Mutating a minibinder against a glycerophosphodiester phosphodiesterase family protein

Target, from Gammaproteobacteria: MNKILNALCLLATAGAWAAPQLIAHRGGTGDAPENTLPAIKLALENNAEAIWVTVQLSRDGVPVLYRSSDLSALTNSEGKVSSLTAAELAKVDAGWKWGDDSHPWRGKQATIPTLQSVLQQWPHTFFYI

Starting binder, 78 residues: QFDDVLLLVRDDRDDRYSIYLITDDGPRLIARLPTPADARREYARLARAYGWTPARDPDGRPVWRRETPDRRIDLFDQ

In silico complex, binder last:
Amino acid sequence: MNKILNALCLLATAGAWAAPQLIAHRGGTGDAPENTLPAIKLALENNAEAIWVTVQLSRDGVPVLYRSSDLSALTNSEGKVSSLTAAELAKVDAGWKWGDDSHPWRGKQATIPTLQSVLQQWPHTFFYI
Amino acid sequence: QFDDVLLLVRDDRDDRYSIYLITDDGPRLIARLPTPADARREYARLARAYGWTPARDPDGRPVWRRETPDRRIDLFDQ
Repeated sequence: MNKILNALCLLATAGAWAAPQLIAHRGGTGDAPENTLPAIKLALENNAEAIWVTVQLSRDGVPVLYRSSDLSALTNSEGKVSSLTAAELAKVDAGWKWGDDSHPWRGKQATIPTLQSVLQQWPHTFFYI
Repeated sequence: QFDDVLLLVRDDRDDRYSIYLITDDGPRLIARLPTPADARREYARLARAYGWTPARDPDGRPVWRRETPDRRIDLFDQ
């Protein structure tokens, strides 16, 4: 599992040349829906050293986290991120399609977050954006 | 409290490129530019003024980096 490395990176925070970075892509996808607050939280609990998120603009020009070109790819909604306001996107279930037939994240408040909210919740976390 | 982030993002509503400053009080639109070349040029000018420096991620991809005692953020140069 390439997501978890030992604590060597803590000692090497001074920029060691060979220190591997453990990067959680799309906020981490192994245990939670990509680009959601639960995914980021779990990736950090599993010792991710950096979180990679992807950003699009809502209809009202707010940066939000979502990668696919259509909401139907991962959610209970459809169309472009730019067709909905950030407030509307905050109600879209990005855990709707995740997992096997059990859909363990459906209805669990794994919604599309704003970039601002992510940065506010983790002000000290290393992000790739 | 997080340090402000200078974000370059494509706006698919009108195929322009927007530069935002993301602050604790919310995103602030700084510029909208019509082409990728214009956008990358203006972003580079603003990024330097805001303390971002060019760097590369572990895979060699170009990024704009801002590092404070508390945190580092890399923005992919796309």

In the starting complex, binder strands and loops lay across a target helix carrying Gln116, Leu119 and Gln120, and over the target's Leu57 and Pro63. The binder strand from Arg71 to Phe76 ran beside target residues Phe126 to Ile129, while a binder loop reached the target's Arg59 and Ser82. All structures and binding changes here came from computation, and none was measured at the bench.

The first mutant changed binder Leu7 to Ser, and the predicted change in binding was a decrease. The strand leucine had rested on the target's Pro63. Serine only grazed the target's Val55, Leu115 and Ile129, and the binder shifted. A small polar group was probably a poor filler for this nonpolar patch.

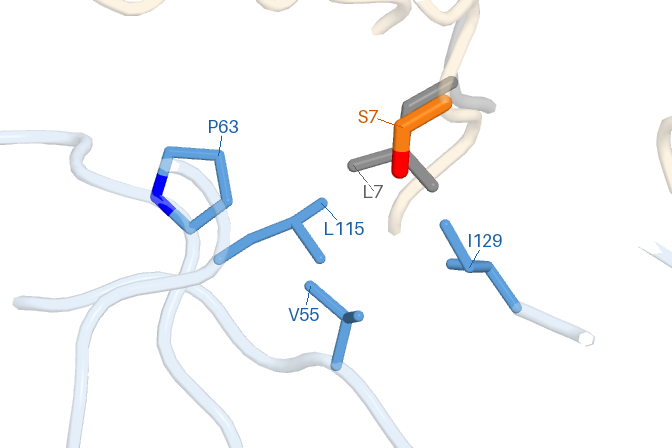
Leu7 to Ser near target Val55, Pro63, Leu115 and Ile129, with the old side chain gray, the new one orange and target residues blue. Here and below, any dashes link polar atoms that lie close in one sampled model; the discussion ignores those that don't recur across predictions.

Our model suggested that binder Phe2 to Tyr hindered recognition of the target. Both rings, in the opening loop, lay against the target's Leu119, Gln120 and Pro123, so the contacts did not explain the loss. The added hydroxyl may have been costly to shield from water.

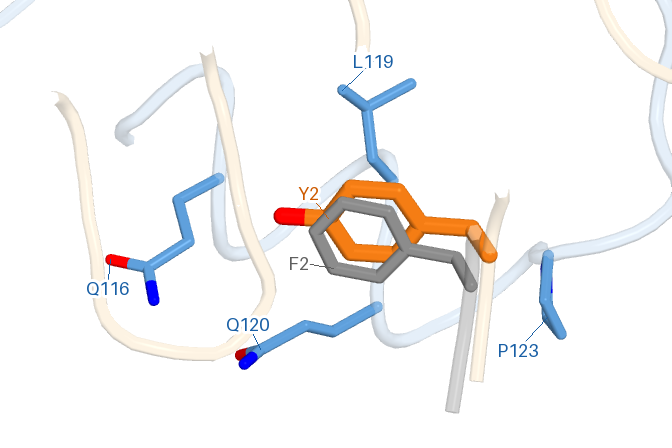
Phe2 to Tyr, overlaid beside target Gln116, Leu119, Gln120 and Pro123.

The binder containing Asp12 to Pro was predicted to bind more loosely. The loop aspartate had hydrogen bonded to the target's Ser82, which proline only brushed. Proline's side chain cannot form that bond, a likely cause of the loss.

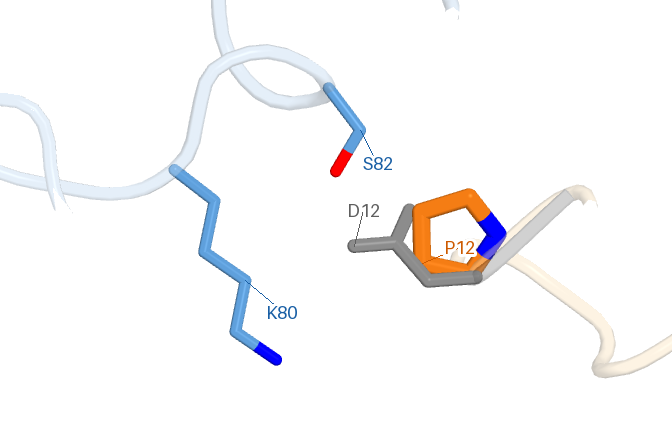
Asp12 to Pro near target Lys80 and Ser82.

For binder Arg72 to Ile, computed binding was about unchanged. The strand arginine had leaned on the target's Phe126, whereas isoleucine found no lasting partner and the binder moved. That side-chain contact appeared dispensable, and the mutation was not kept.

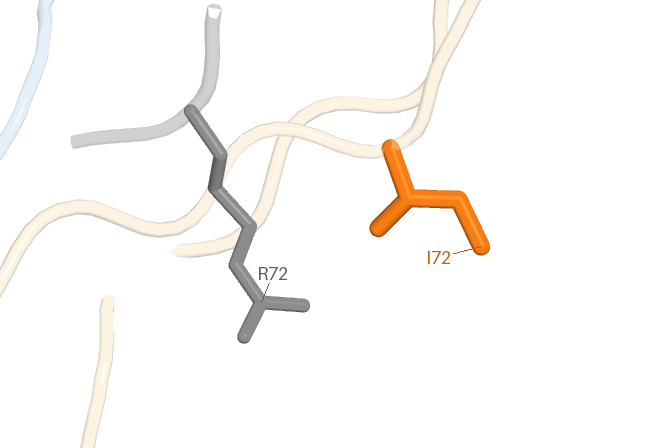
Arg72 to Ile, overlaid, with no target residue close enough to draw.

The model indicated that binder Asp57 to Ala enhanced recognition. The strand aspartate had pressed against the target's Tyr128. Alanine hardly reached that ring, but binder Pro58 now settled on it, and binder Glu67 and Thr68 picked up the target's Trp17. Removing a charge and some bulk plausibly let proline make a better-matched nonpolar contact. This mutant became the best design so far.

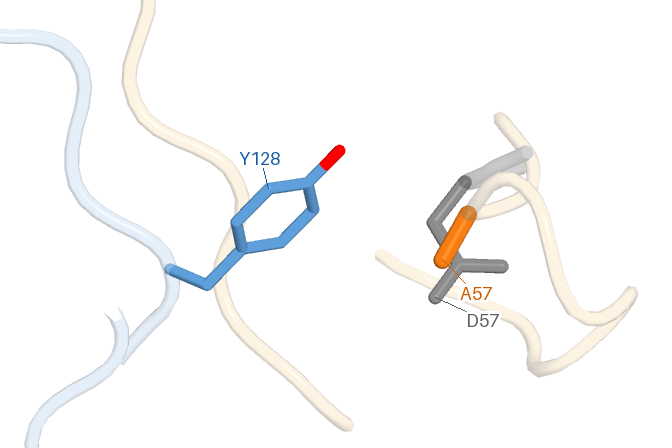
Asp57 to Ala beside target Tyr128.

With Ala57 carried forward, the mutant with binder Asp70 to Ala was expected to bind less tightly. The loop aspartate had lain against the target's His124, and alanine held no consistent contact. The binder shifted, losing the Glu67 and Thr68 contacts with target Trp17 and the hydrogen bond from its Arg71 to the backbone of target Pro123. Aspartate, a good polar partner for histidine, may have positioned this loop.

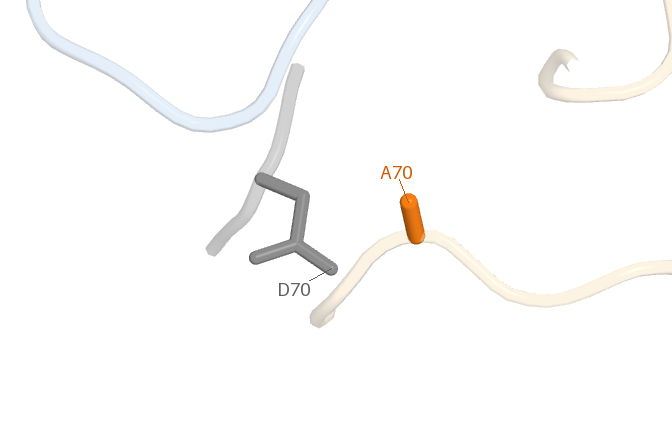
Asp70 to Ala, overlaid, with no target residue close enough to draw.

Predicted binding fell with binder Ala57 to Met. Methionine only skimmed the target's Trp52, while binder Pro58 left target Tyr128 and binder Arg61 left target Trp52. Since alanine outdid both aspartate and methionine, small size seemed to matter here, beyond the absence of charge.

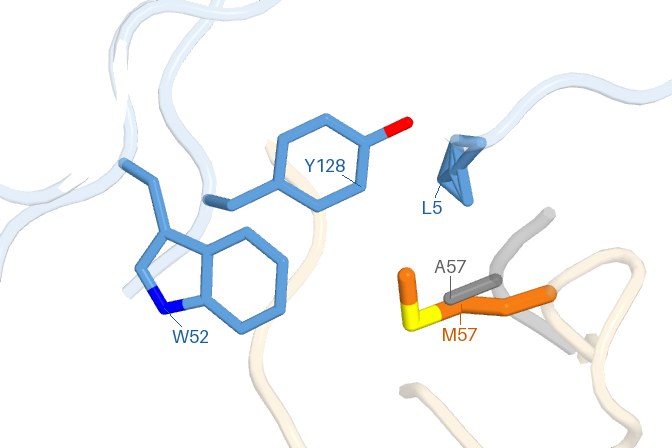
Ala57 to Met near target Leu5, Trp52 and Tyr128.

Our model suggested that binder Arg13 to Gln had little effect on recognition. The loop arginine had touched the target's Arg59 and Ser82 and hydrogen bonded to the Arg59 backbone. Glutamine kept only the Ser82 contact, so the others apparently contributed little on balance. Arg13 stayed.

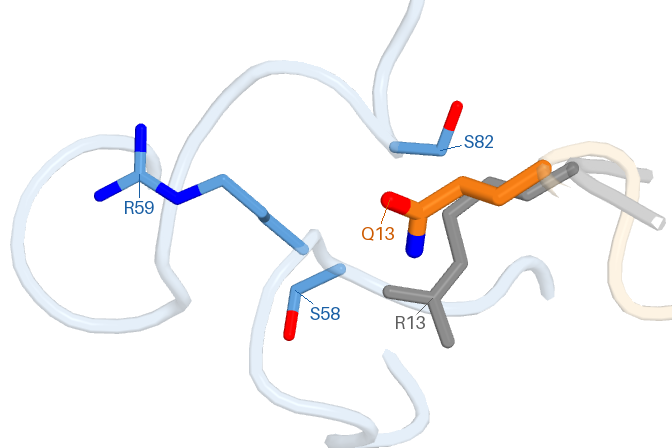
Arg13 to Gln near target Ser58, Arg59 and Ser82.

The binder containing Asp59 to Glu was predicted to bind far more loosely. Either loop residue made only glancing contact with the target's Trp52, but binder Glu67 and Thr68 lost target Trp17. The contacts did not readily explain so large a drop. The charge was unchanged, so perhaps the shorter aspartate supported the loop's shape.

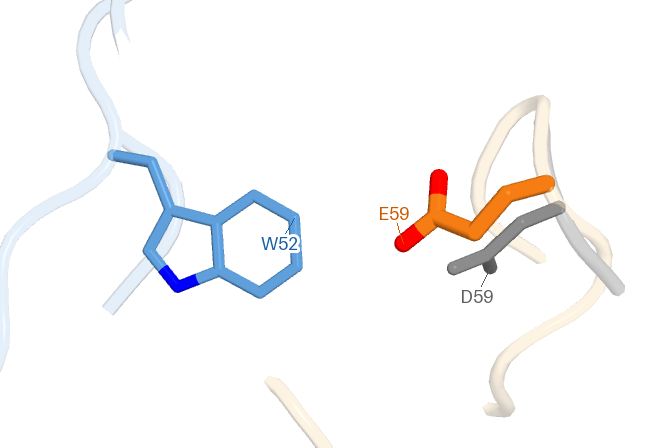
Asp59 to Glu beside target Trp52.

Binder Pro69 to Ile gave a computed decrease in binding. The loop proline had just brushed the target's Trp17, and isoleucine had no stable contact. The binder moved, its Glu67 and Thr68 leaving target Trp17 and its Asp70 leaving target His124. Proline's rigid ring may have held these neighbors in place.

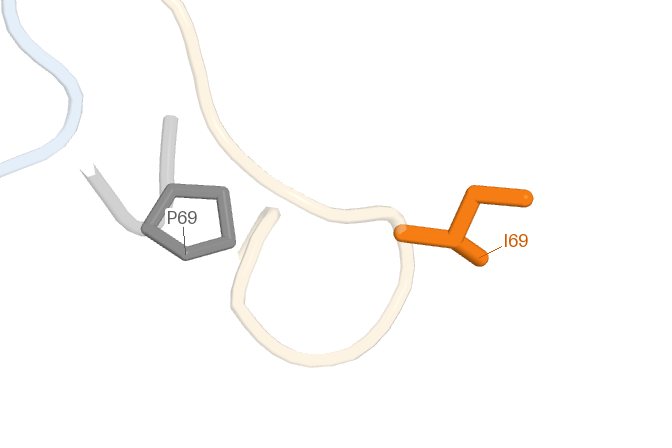
Pro69 to Ile, overlaid, with no target residue close enough to draw.

According to the model, binder Leu75 to Val enhanced recognition. Leucine had sat against the target's Ile129, which valine scarcely reached, and binder Glu67, Thr68 and Arg72 lost target Trp17. The contacts did not account for the gain, though they suggested Trp17 was not essential. Valine favors strand conformations and may have steadied this stretch. The best design so far now carried Ala57 and Val75.

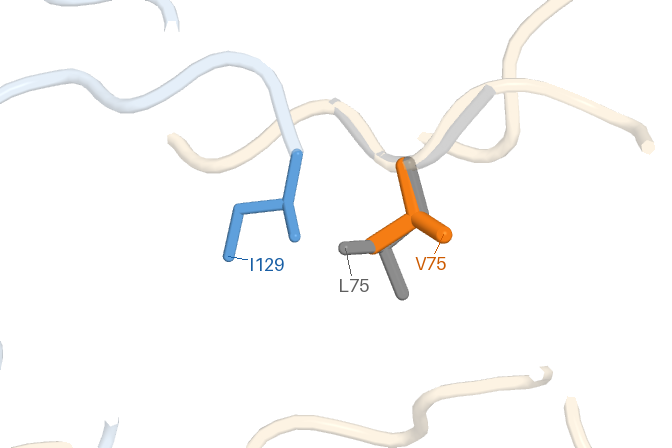
Leu75 to Val beside target Ile129.

On that background, the mutant with binder Gly26 to Gln was predicted to bind more weakly. Both loop residues were at the fringe of the target's Gln116, and new hydrogen bonds from the backbones of binder Thr23 and Asp25 to Gln116 did not save it. The turn may have needed backbone angles that come easily only to glycine.

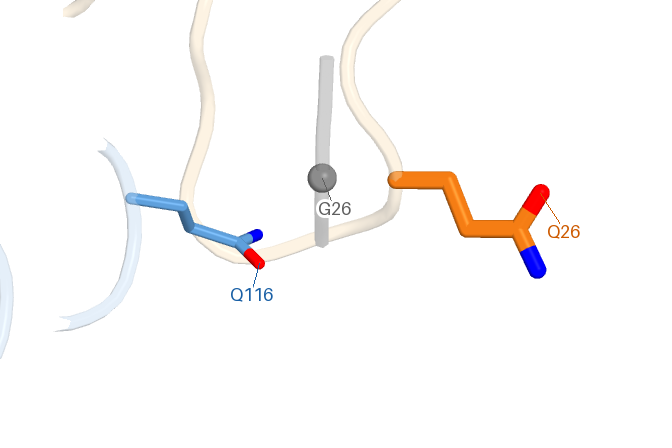
Gly26 to Gln beside target Gln116.

The predicted effect of binder Val5 to Ala was a decrease in binding. The strand valine had nestled against the target's Leu119, and alanine was almost out of reach. Binder Leu7 gained contacts with target Leu115 and Ile129, but these apparently could not replace the lost nonpolar cover on the helix.

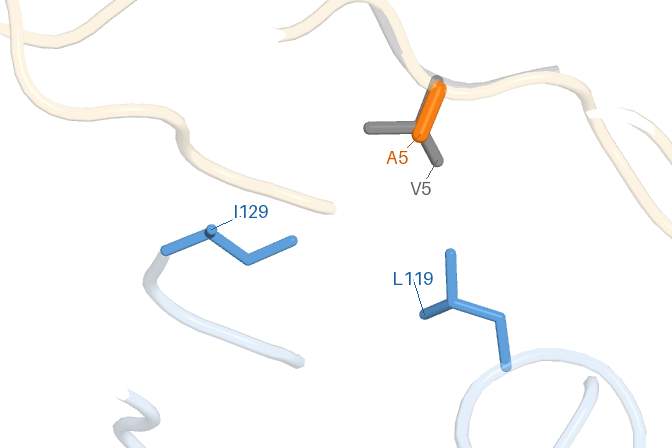
Val5 to Ala near target Leu119 and Ile129.

Our model suggested that binder Gln1 to Asn left recognition essentially unaffected. Either amide at the chain's tip made only marginal contact with the target's Pro123, so its length probably mattered little. Gln1 was retained.

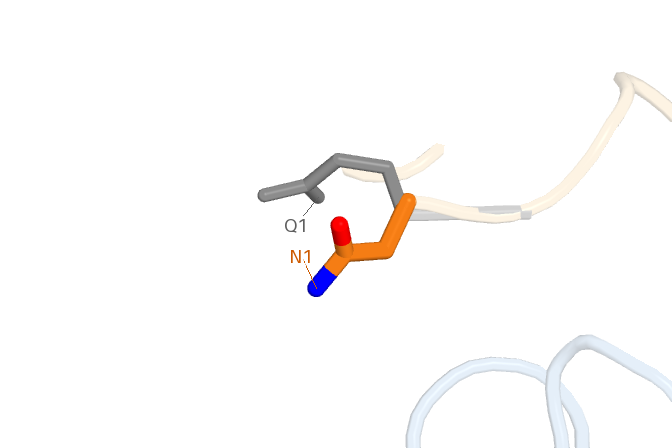
Gln1 to Asn, with no target residue close enough to draw.

The binder containing Phe76 to Tyr was expected to bind more loosely. Both strand residues lay against the target's Trp52 and Tyr128 and paired backbone to backbone with its Ile129. With those contacts intact the cause was unclear, although a hydroxyl may again have suited a nonpolar surface poorly.

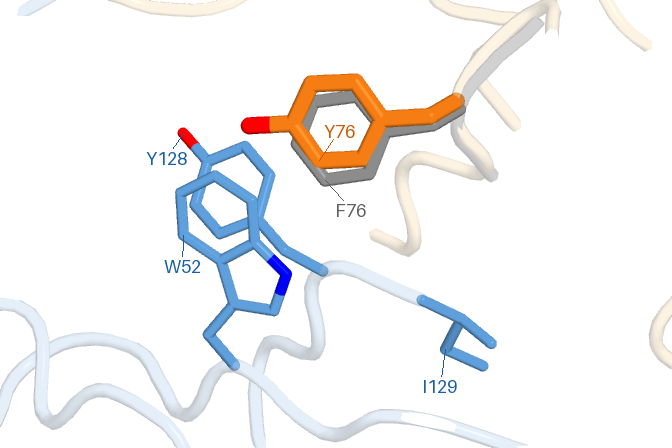
Phe76 to Tyr near target Trp52, Tyr128 and Ile129.

Computed binding decreased with binder Pro27 to Leu. The strand proline had rested on the target's Pro63, and leucine reached Val62 as well. However, binder Ile22 traded target Leu119 for Leu115. The larger side chain may have disturbed the neighboring fit on the helix.

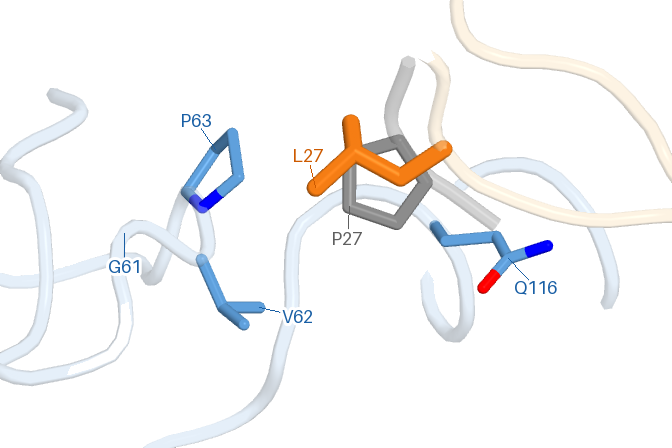
Pro27 to Leu near target Gly61, Val62, Pro63 and Gln116.

The model indicated that binder Ile22 to Asn greatly hindered recognition. The strand isoleucine had fitted against the target's Gln116 and Leu119, which asparagine only grazed. Binder Val5 also lost target Leu119, and hydrogen bonds disappeared between binder Tyr20 and target Gly61 and between binder Asp24 and target Gln120. Isoleucine appeared to be a hydrophobic anchor on which its neighbors depended.

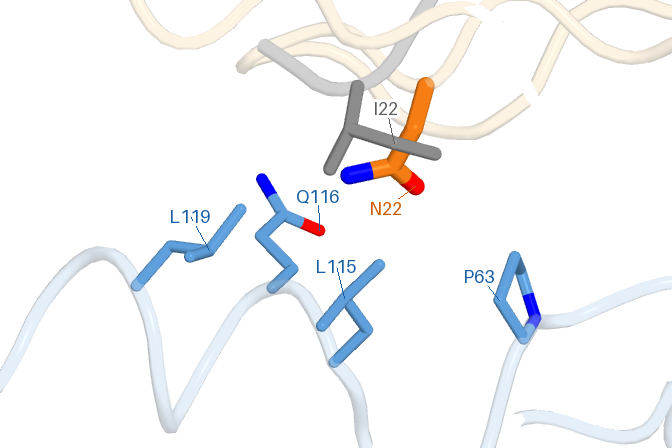
Ile22 to Asn near target Pro63, Leu115, Gln116 and Leu119.

Binder Arg72 to Ile, retried alongside Ala57 and Val75, was predicted to bind about as tightly as the best design so far. Like arginine, isoleucine now touched the target's Phe126 and kept a backbone hydrogen bond with its Phe127, and it also reached target Trp17. Such strand pairing needs no particular side chain, which may explain the tolerance here. Arg72 remained.

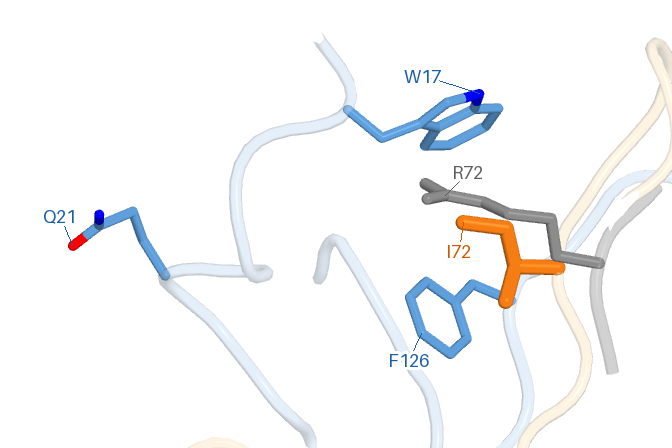
Arg72 to Ile near target Trp17, Gln21 and Phe126.

Repeating binder Arg13 to Gln on the same background gave no clear change in predicted binding. Glutamine lost the packing against the target's Arg59 but this time preserved the hydrogen bond to its backbone, along with the contact to target Ser82. The positive charge seemed unnecessary, but the mutation offered no gain and was not kept.

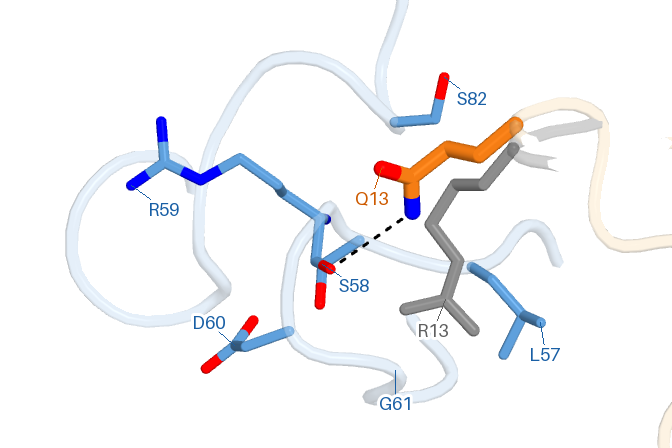
Arg13 to Gln near target Leu57 through Gly61 and Ser82.

The best design overall carried Asp57 to Ala and Leu75 to Val. It was predicted to bind far better than the starting binder, and its interface was modelled with confidence.

Final binder: QFDDVLLLVRDDRDDRYSIYLITDDGPRLIARLPTPADARREYARLARAYGWTPARAPDGRPVWRRETPDRRIDVFDQ

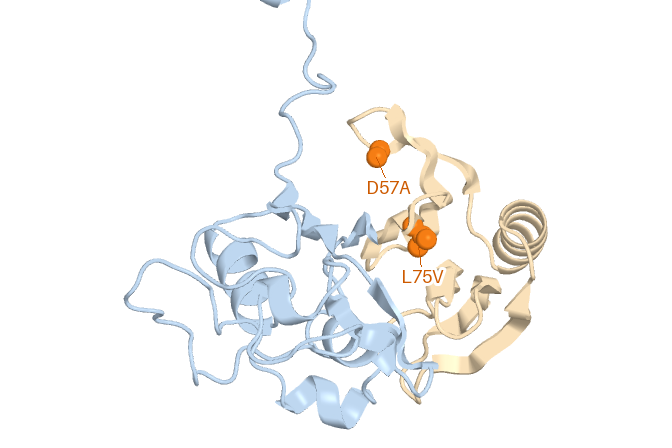
The final complex, with the target pale blue, the binder pale orange and the changed side chains as orange spheres.

The predictions favored nonpolar cover for the target's Leu119 and Pro63, supplied by binder Ile22, Val5, Phe2, Leu7 and a compact Pro27. At the target's Trp52 and Tyr128 they favored binder Phe76, with a small Ala57 leaving room for Pro58. Backbone pairing with target Phe127 and Ile129 ran through binder Arg72, Asp74 and Phe76, and valine was preferred to leucine at binder position 75. The favored polar partners were binder Asp12 for target Ser82 and binder Asp70 for target His124, while binder positions 1, 13 and 72 tolerated the alternatives tried.

The predictions argued against shrinking the nonpolar anchors or making them polar, adding hydroxyls to the binder's interface phenylalanines, and placing a larger side chain at binder position 27 or 57. They also favored leaving binder Gly26, Asp59 and Pro69 alone, since these loop residues mattered despite hardly meeting the target.